# Mutational analysis of a minibinder against a STAS/SEC14 domain protein

The target was a STAS/SEC14 domain-containing protein from Polyangium.

Target sequence: MQHDTPHIVAIGPAHRLTFEPPDLVVLSWNGEVEPEHMRAFYDVLADVSGGRQLLVLLDMTRTIEPGSKTRKMAVEDPRTQLMGALALVNASFRMRVIVTMMDKAVSIFRGQTRRTTCFDDERAAREWLATQRPHLSRIDLASAS

Starting binder sequence: MEEKIKLLAKESFKALVPYIKEKKIKSFEELEDIIKSLVGGLENEELLVEELRKLFEEYIKKQ

Modelled complex:
């Protein structure tokens, strides 16, 4: 999948990713997020990035809290650095805490910093993400082993 | 590794303070369910939980 046109990617039976060129990924985590779903998400990020960080909007309205195996993978994958700005829409209290801890773990153990903000409204999230676009940087990833 | 776990605890607790205030959490036991969900499977999770308990107790003492 290349950096050219809007398209939709299915992740597992329930999750939906929409790529809005040049740099916006909109993802709905619907139900439980398994480790393979997280890997597929990172695969899409790497595929559409063109070597630059992306703006990511997560619609968490229907998200079931990910298990420890999924959280560990999400933090340890070096492609997490492709998320330059992350907006959480309709995240529960528990999910906001989980993602905040994941952000801190990524920062502390991998030296990567991203900006994460929570919203109750997708429009506000999109407006905020647009303000983050000038801060996106180029990323030179080593191949995943 | 122990130093990074302690740092993670400090940074995570800073993020927890607004939620502690919003939900009027008065004991670490009220947070334990959430904390175990957060740290399960991470290396040295017992140390992380211990550090968070210590920070919570210090926070409550100052309130």

All structures and effects on binding described here were computed, and none has been tested by experiment.

## 1. L8Q, L16V and S37D

Together, L8Q, L16V and S37D were predicted to reduce affinity compared with the starting binder, which served as the reference. In the binder's first helix, Gln8 put a polar amide against target Ala105, Ile108 and Phe109, while the shorter Val16 scarcely reached target Val97. In the binder's loop, Asp37 formed a salt bridge with target Arg94 but replaced serine's hydrogen bond to target Glu65 with a close approach of like charges. Any of these changes could have contributed, and none was kept.

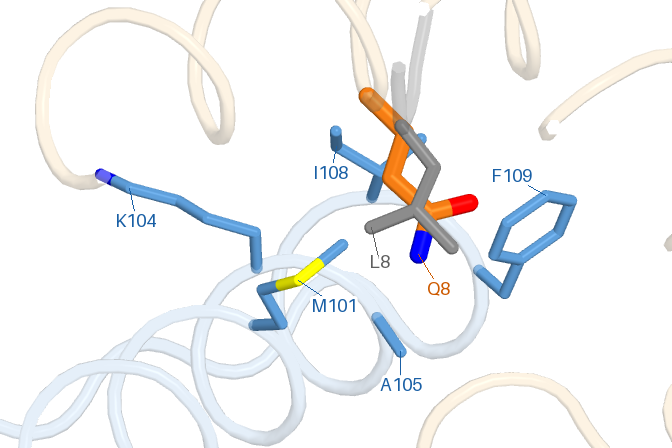
L8Q, with the old side chain in gray, the new one in orange, and target residues including Ala105, Ile108 and Phe109 in blue. These views use one predicted model apiece and draw its polar contacts as dashes; the description keeps to bonds found in a majority of the models.

## 2. E11Y, I34Y and S37A

In the E11Y/I34Y/S37A mutant, predicted recognition of the target was poorer than in the reference. Binder Tyr11 still lay against target Lys104 but could not form glutamate's salt bridge. In the loop, Tyr34 lost isoleucine's contact with target Val97, and Ala37 lacked the hydroxyl that had bonded to target Glu65 and Arg94. The loss of polar partners probably went uncompensated, and the reference was retained.

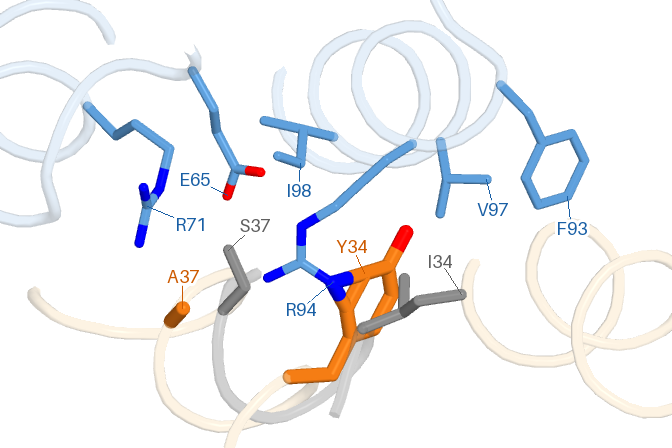
S37A and I34Y, with target Glu65, Arg71, Arg94 and Val97.

## 3. K4N, Y19W and K23R

The K4N/Y19W/K23R mutant was predicted to perform on par with the reference. Along the first helix, Asn4 preserved the contacts with target Ile108 and Phe109. Trp19 stayed on target Phe93 while exchanging target Val97 for Arg96 and Cys118, and Arg23 leaned more closely on the same ring. However, binder Glu11 lost its salt bridge and Ala15 left target Thr100. Gains and losses apparently cancelled, and the mutations were not adopted.

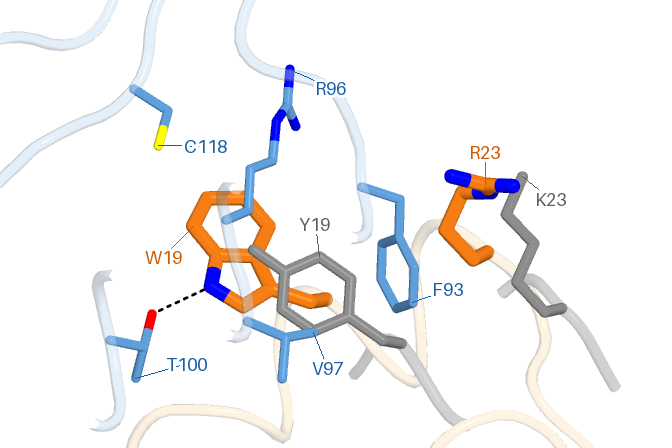
Y19W and K23R, with target Phe93, Arg96, Val97 and Cys118.

## 4. I5F, K23L and L38M

As modelled, the I5F/K23L/L38M mutant engaged the target less strongly than the reference did. Binder Phe5 reached target Phe109, which isoleucine had only grazed, but Leu23 found no lasting partner. In the loop, Met38 kept target Ile98 and Met101 and lost Val97. Flexible methionine may have fitted this patch less well than branched leucine, although its effect was not isolated. The reference stood.

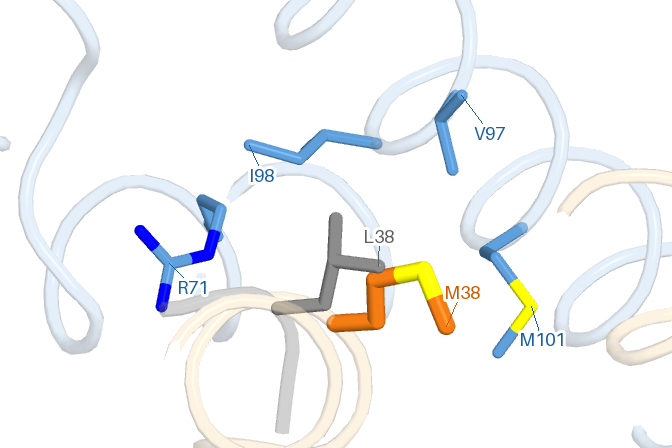
L38M, with target Arg71, Val97, Ile98 and Met101.

## 5. K4L, E11V and L16F

Combining K4L, E11V and L16F was predicted to reduce affinity greatly relative to the reference. The mutant could not be placed reliably on the target and was discarded, so only the old contacts offered clues. Valine could not reproduce the salt bridge from binder Glu11 to target Lys104, and phenylalanine may have been too bulky where Leu16 had met target Val97.

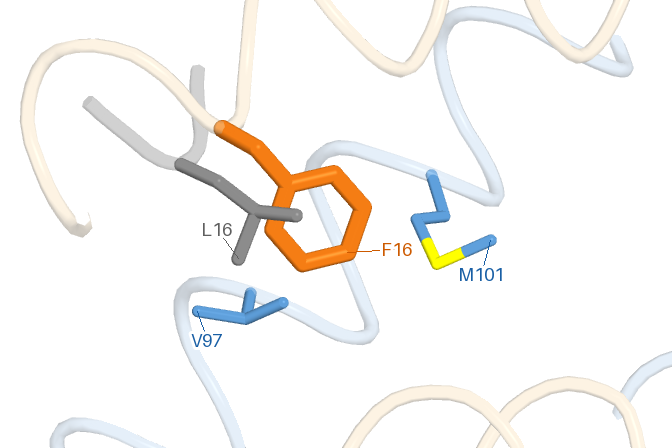
L16F, with target Val97 and Met101.

## 6. L7A, L16K and L38P

With L7A, L16K and L38P, computed recognition was far poorer than in the reference, and again no dependable bound structure emerged. All three binder leucines had touched nonpolar target residues: Leu7 at Ile108, Leu16 at Val97, and Leu38 at Val97, Ile98 and Met101. Putting a charged lysine against this surface was a plausible liability, but the three effects could not be separated. The starting binder remained the reference.

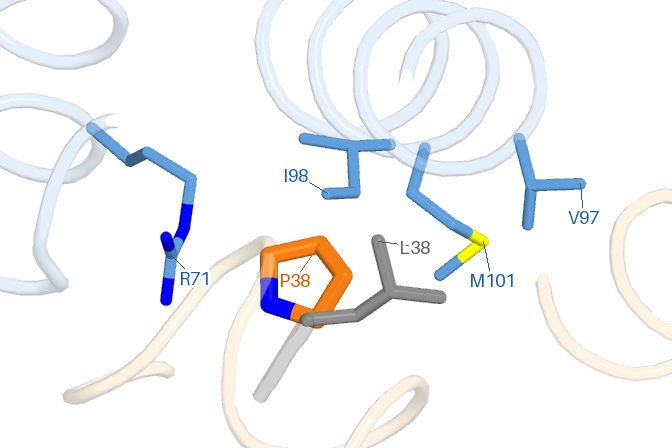
L38P, with target Arg71, Val97, Ile98 and Met101.

## 7. D33Q, K36V and L38P

The D33Q/K36V/L38P mutant was predicted to perform better than the reference, and replaced it. With these loop mutations the binder shifted on the target. Lys36 had made no persistent contact, whereas Val36 lay against target Arg71 and Ile98. Pro38 met target Met101, Met102 and Ala105, and binder Val39 reached target Phe109. Gln33 traded aspartate's salt bridge with target Arg94 for a backbone hydrogen bond.

The gain probably came from reseating the loop along the nonpolar face of the target helix. Since L38P also appeared in mutant 6, proline at this position was not in itself prohibitive.

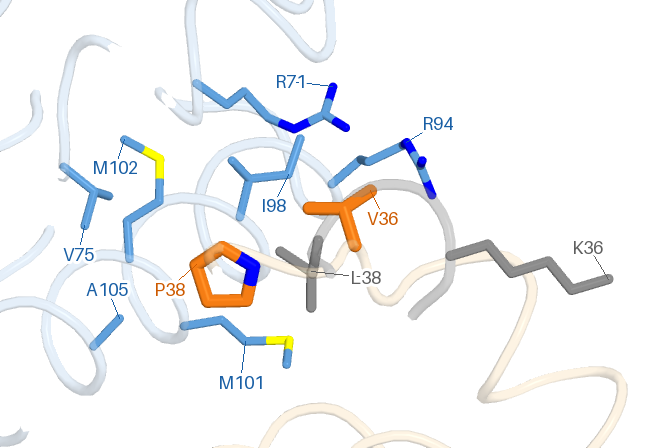
L38P and K36V, with the old binder superimposed on the new pose beside target Arg71, Ile98, Met101, Met102 and Ala105.

## 8. L7K, S12F and Y19S

The L7K/S12F/Y19S mutant was computed to engage the target far less strongly than the new reference, and was dropped. Binder Tyr19 had covered target Phe93, Arg96 and Val97 and hydrogen-bonded to Thr100, but serine kept only Phe93. Binder Lys7 still touched target Ile108. Phe12 spread from target Met101 onto Val97 and Thr100, while binder Ile35 and Val39 lost their contacts. Both removing the ring at 19 and crowding the interface at 12 may have been costly.

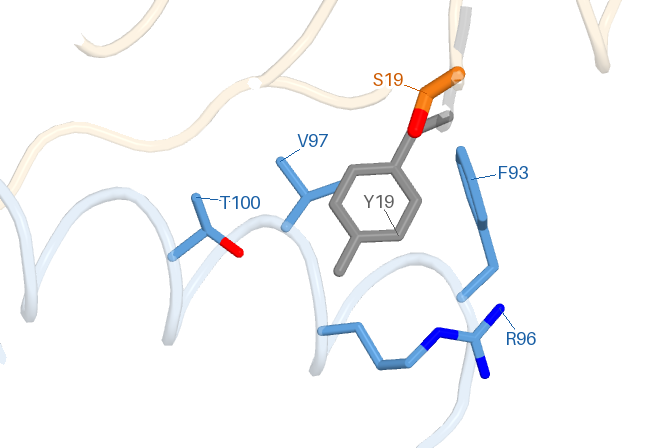
Y19S, with target Phe93, Arg96, Val97 and Thr100.

## 9. V36Y

V36Y was predicted to lower affinity compared with the reference. Valine had fitted against target Arg71 and Ile98, but tyrosine merely brushed target Arg94. Further along the loop, Pro38 left target Ala105 and Val39 left target Phe109. The ring was probably too large for the site and unsettled its neighbours, so Val36 stayed.

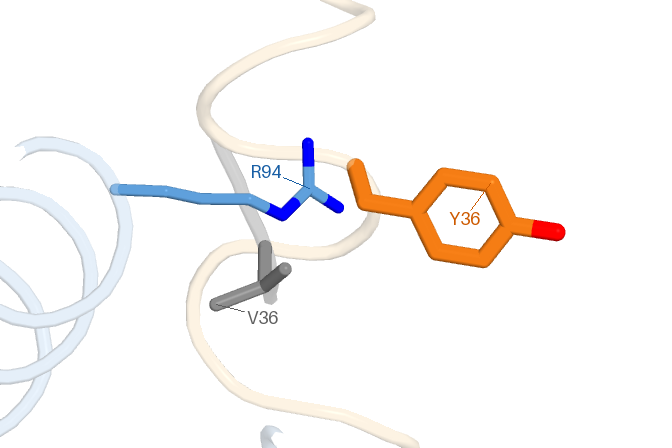
V36Y beside target Arg94, with the old binder superimposed on the new pose.

## 10. V39P

In the V39P mutant, predicted recognition was improved over the reference. Proline kept this loop position on target Phe109 and added target Val75 and Glu76, thus spanning two helical segments. Binder Glu11 regained its salt bridge to target Lys104 and Ala15 returned to target Thr100, although Gln33 lost its bond to target Arg94. Proline restricts backbone rotation and may have held the loop in a complementary shape. This mutant became the reference.

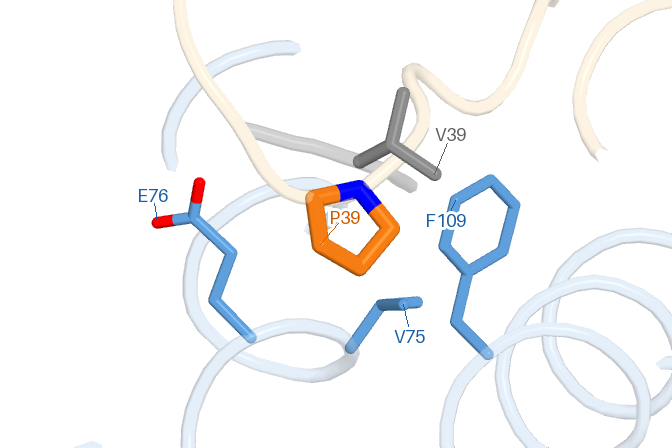
V39P beside target Val75, Glu76 and Phe109, with the old binder superimposed on the new pose.

## 11. L8F, A15E and E45N

The L8F/A15E/E45N mutant was predicted to perform about as well as the reference. Binder Phe8 met the same target residues as leucine had: Lys104, Ala105, Ile108 and Phe109. Glu15 extended beyond target Thr100 to touch Met101 and form a salt bridge with Lys104. Position 45, in the binder's third helix, had no stable contact before or after. The added interactions brought no net benefit, and the reference was unchanged.

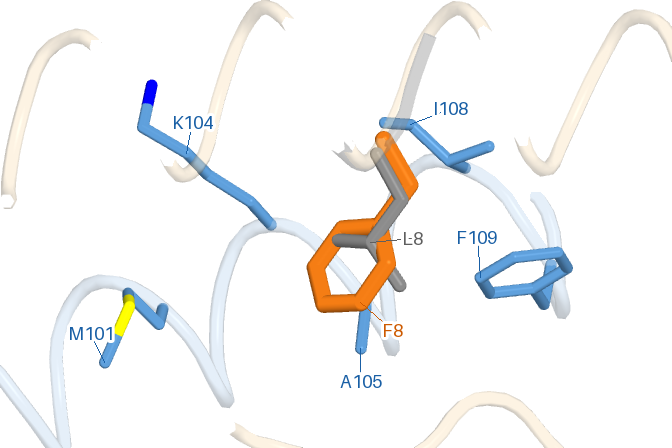
L8F, with target Lys104, Ala105, Ile108 and Phe109.

## 12. A15E

With A15E alone, the modelled binder engaged the target far less strongly than the reference did. Glu15 again paired with target Lys104, but binder Pro39 lost its contact with target Glu76, and Gly40 its backbone hydrogen bond to that residue. The new salt bridge may have come at the expense of the loop's seating. By inference, L8F, E45N or both had offset this penalty in mutant 11. Ala15 was retained.

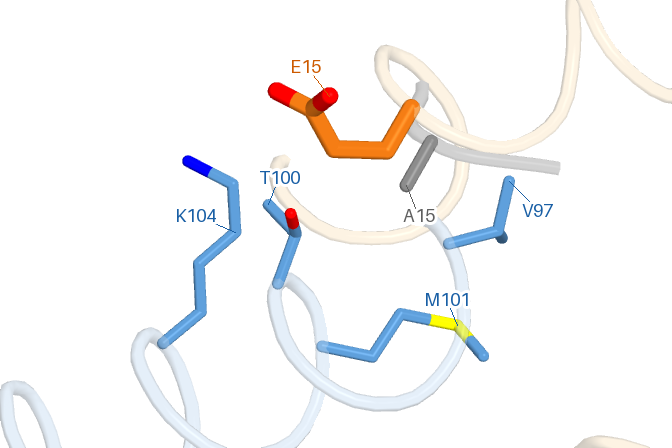
A15E, with target Val97, Thr100, Met101 and Lys104.

## 13. L8F, L31I and S37F

L8F, L31I and S37F together were predicted to enhance affinity over the reference, and all were carried forward. In the loop, Ser37 had touched target Lys72, and Phe37 reached target Ser68 as well. Binder Phe8 kept leucine's partners, while position 31 in the second helix still made no regular contact. The larger aromatic surfaces perhaps outweighed the loss of a backbone hydrogen bond from binder Pro38 to target Lys72, but no single mutation could be credited.

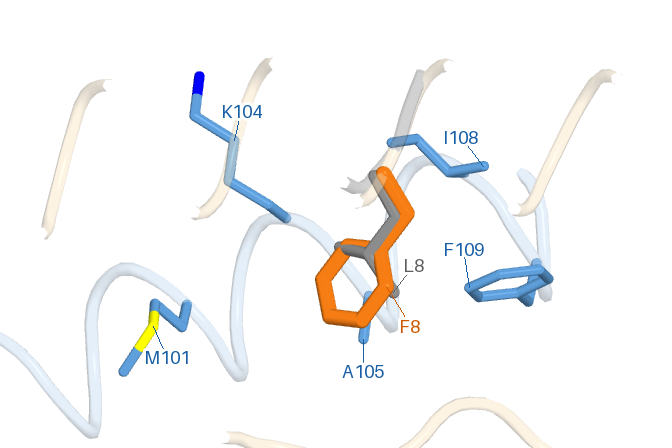
L8F, with target Met101, Lys104, Ala105, Ile108 and Phe109.

## 14. V36K

On restoring the original lysine with V36K, predicted recognition was far poorer than in the reference. Binder Val36 by now rested on target Met101 and Met102, whereas lysine only skimmed target Ser68. The loop rearranged, with Gln33 and Ile35 losing backbone hydrogen bonds to target Arg71 as Ile34 gained one. The methionine patch presumably could not accommodate a charge, and valine was kept.

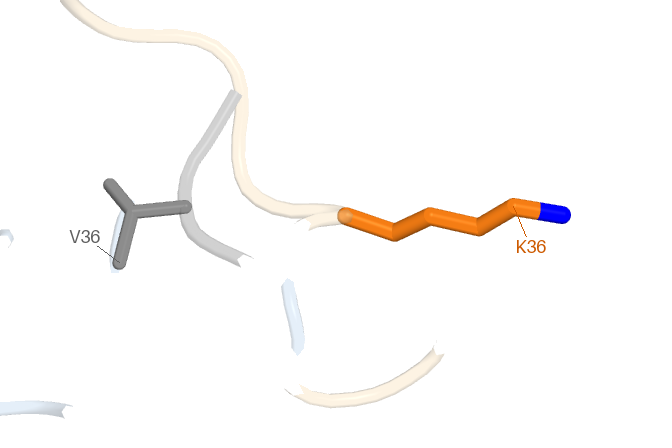
V36K, with the old binder superimposed on the new pose and no target residue near enough to draw.

## 15. G41N

The G41N mutant was expected to perform on par with the reference. Glycine and asparagine alike made only glancing contact with target Lys72, suggesting that this loop position lay at the tolerant edge of the interface. The mutation was not adopted.

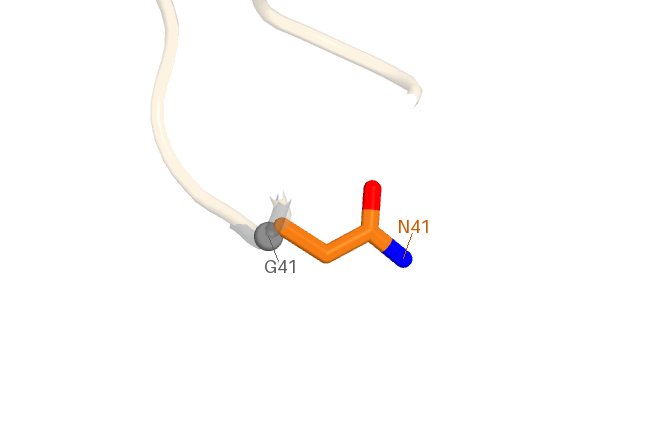
G41N, with no target residue near enough to draw.

## 16. S12R, E22D and I34V

The S12R/E22D/I34V mutant was predicted to engage the target much less strongly than the reference, and was set aside. Binder Arg12 kept serine's contact with target Met101 but brought a positive charge close to target Lys104. The shorter Asp22 no longer reached target Phe93, and binder Ala15 and Leu16 lost their contacts. Val34 retained target Arg94 and Ile98 and added Val97. Repulsion and crowding at position 12 were plausible causes, though neither was tested alone.

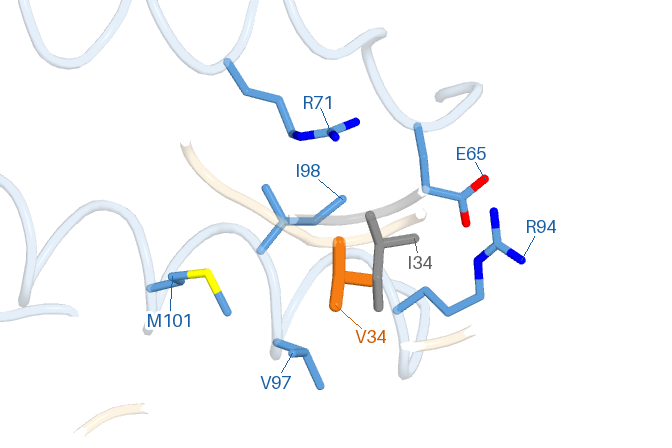
I34V, with target residues including Arg94, Val97 and Ile98.

## What the target favored

The best design was mutant 13, which carried L8F, L31I, D33Q, K36V, S37F, L38P and V39P. Its interface was modelled with confidence, and it was predicted to bind far better than the starting binder.

Final binder sequence: MEEKIKLFAKESFKALVPYIKEKKIKSFEEIEQIIVFPPGGLENEELLVEELRKLFEEYIKKQ

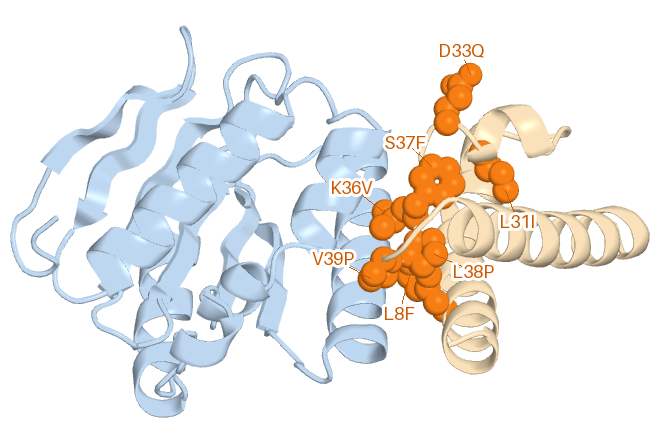
The final complex, with the target in pale blue, the binder in pale orange and the side chains that differ from the start as orange spheres.

The predictions favored covering the largely nonpolar target surface from Phe93 to Phe109 with a helix and a loop. On the binder helix, this meant a large hydrophobic residue at 8 against target Ala105, Ile108 and Phe109, glutamate at 11 for target Lys104, leucine at 16 against target Met101, and an aromatic ring at 19 beside target Phe93. Small side chains suited 12 and 15. Most of these preferences were inferred from combined mutations.

In the loop, single mutations gave the clearest support to a compact, nonpolar valine at 36, against target Met101 and Met102, and to proline at 39, against target Glu76 and Phe109. Phe37 and Pro38 belonged to favorable combinations, and backbone hydrogen bonds tied the loop to target Arg71, Lys72 and Glu76.

The predictions disfavored lysine or a large ring at 36, glutamate introduced alone at 15, and combinations that enlarged residue 12, replaced Leu16 or removed the ring at 19. An added salt bridge was no assurance of higher predicted affinity, particularly when the loop lost contacts in exchange.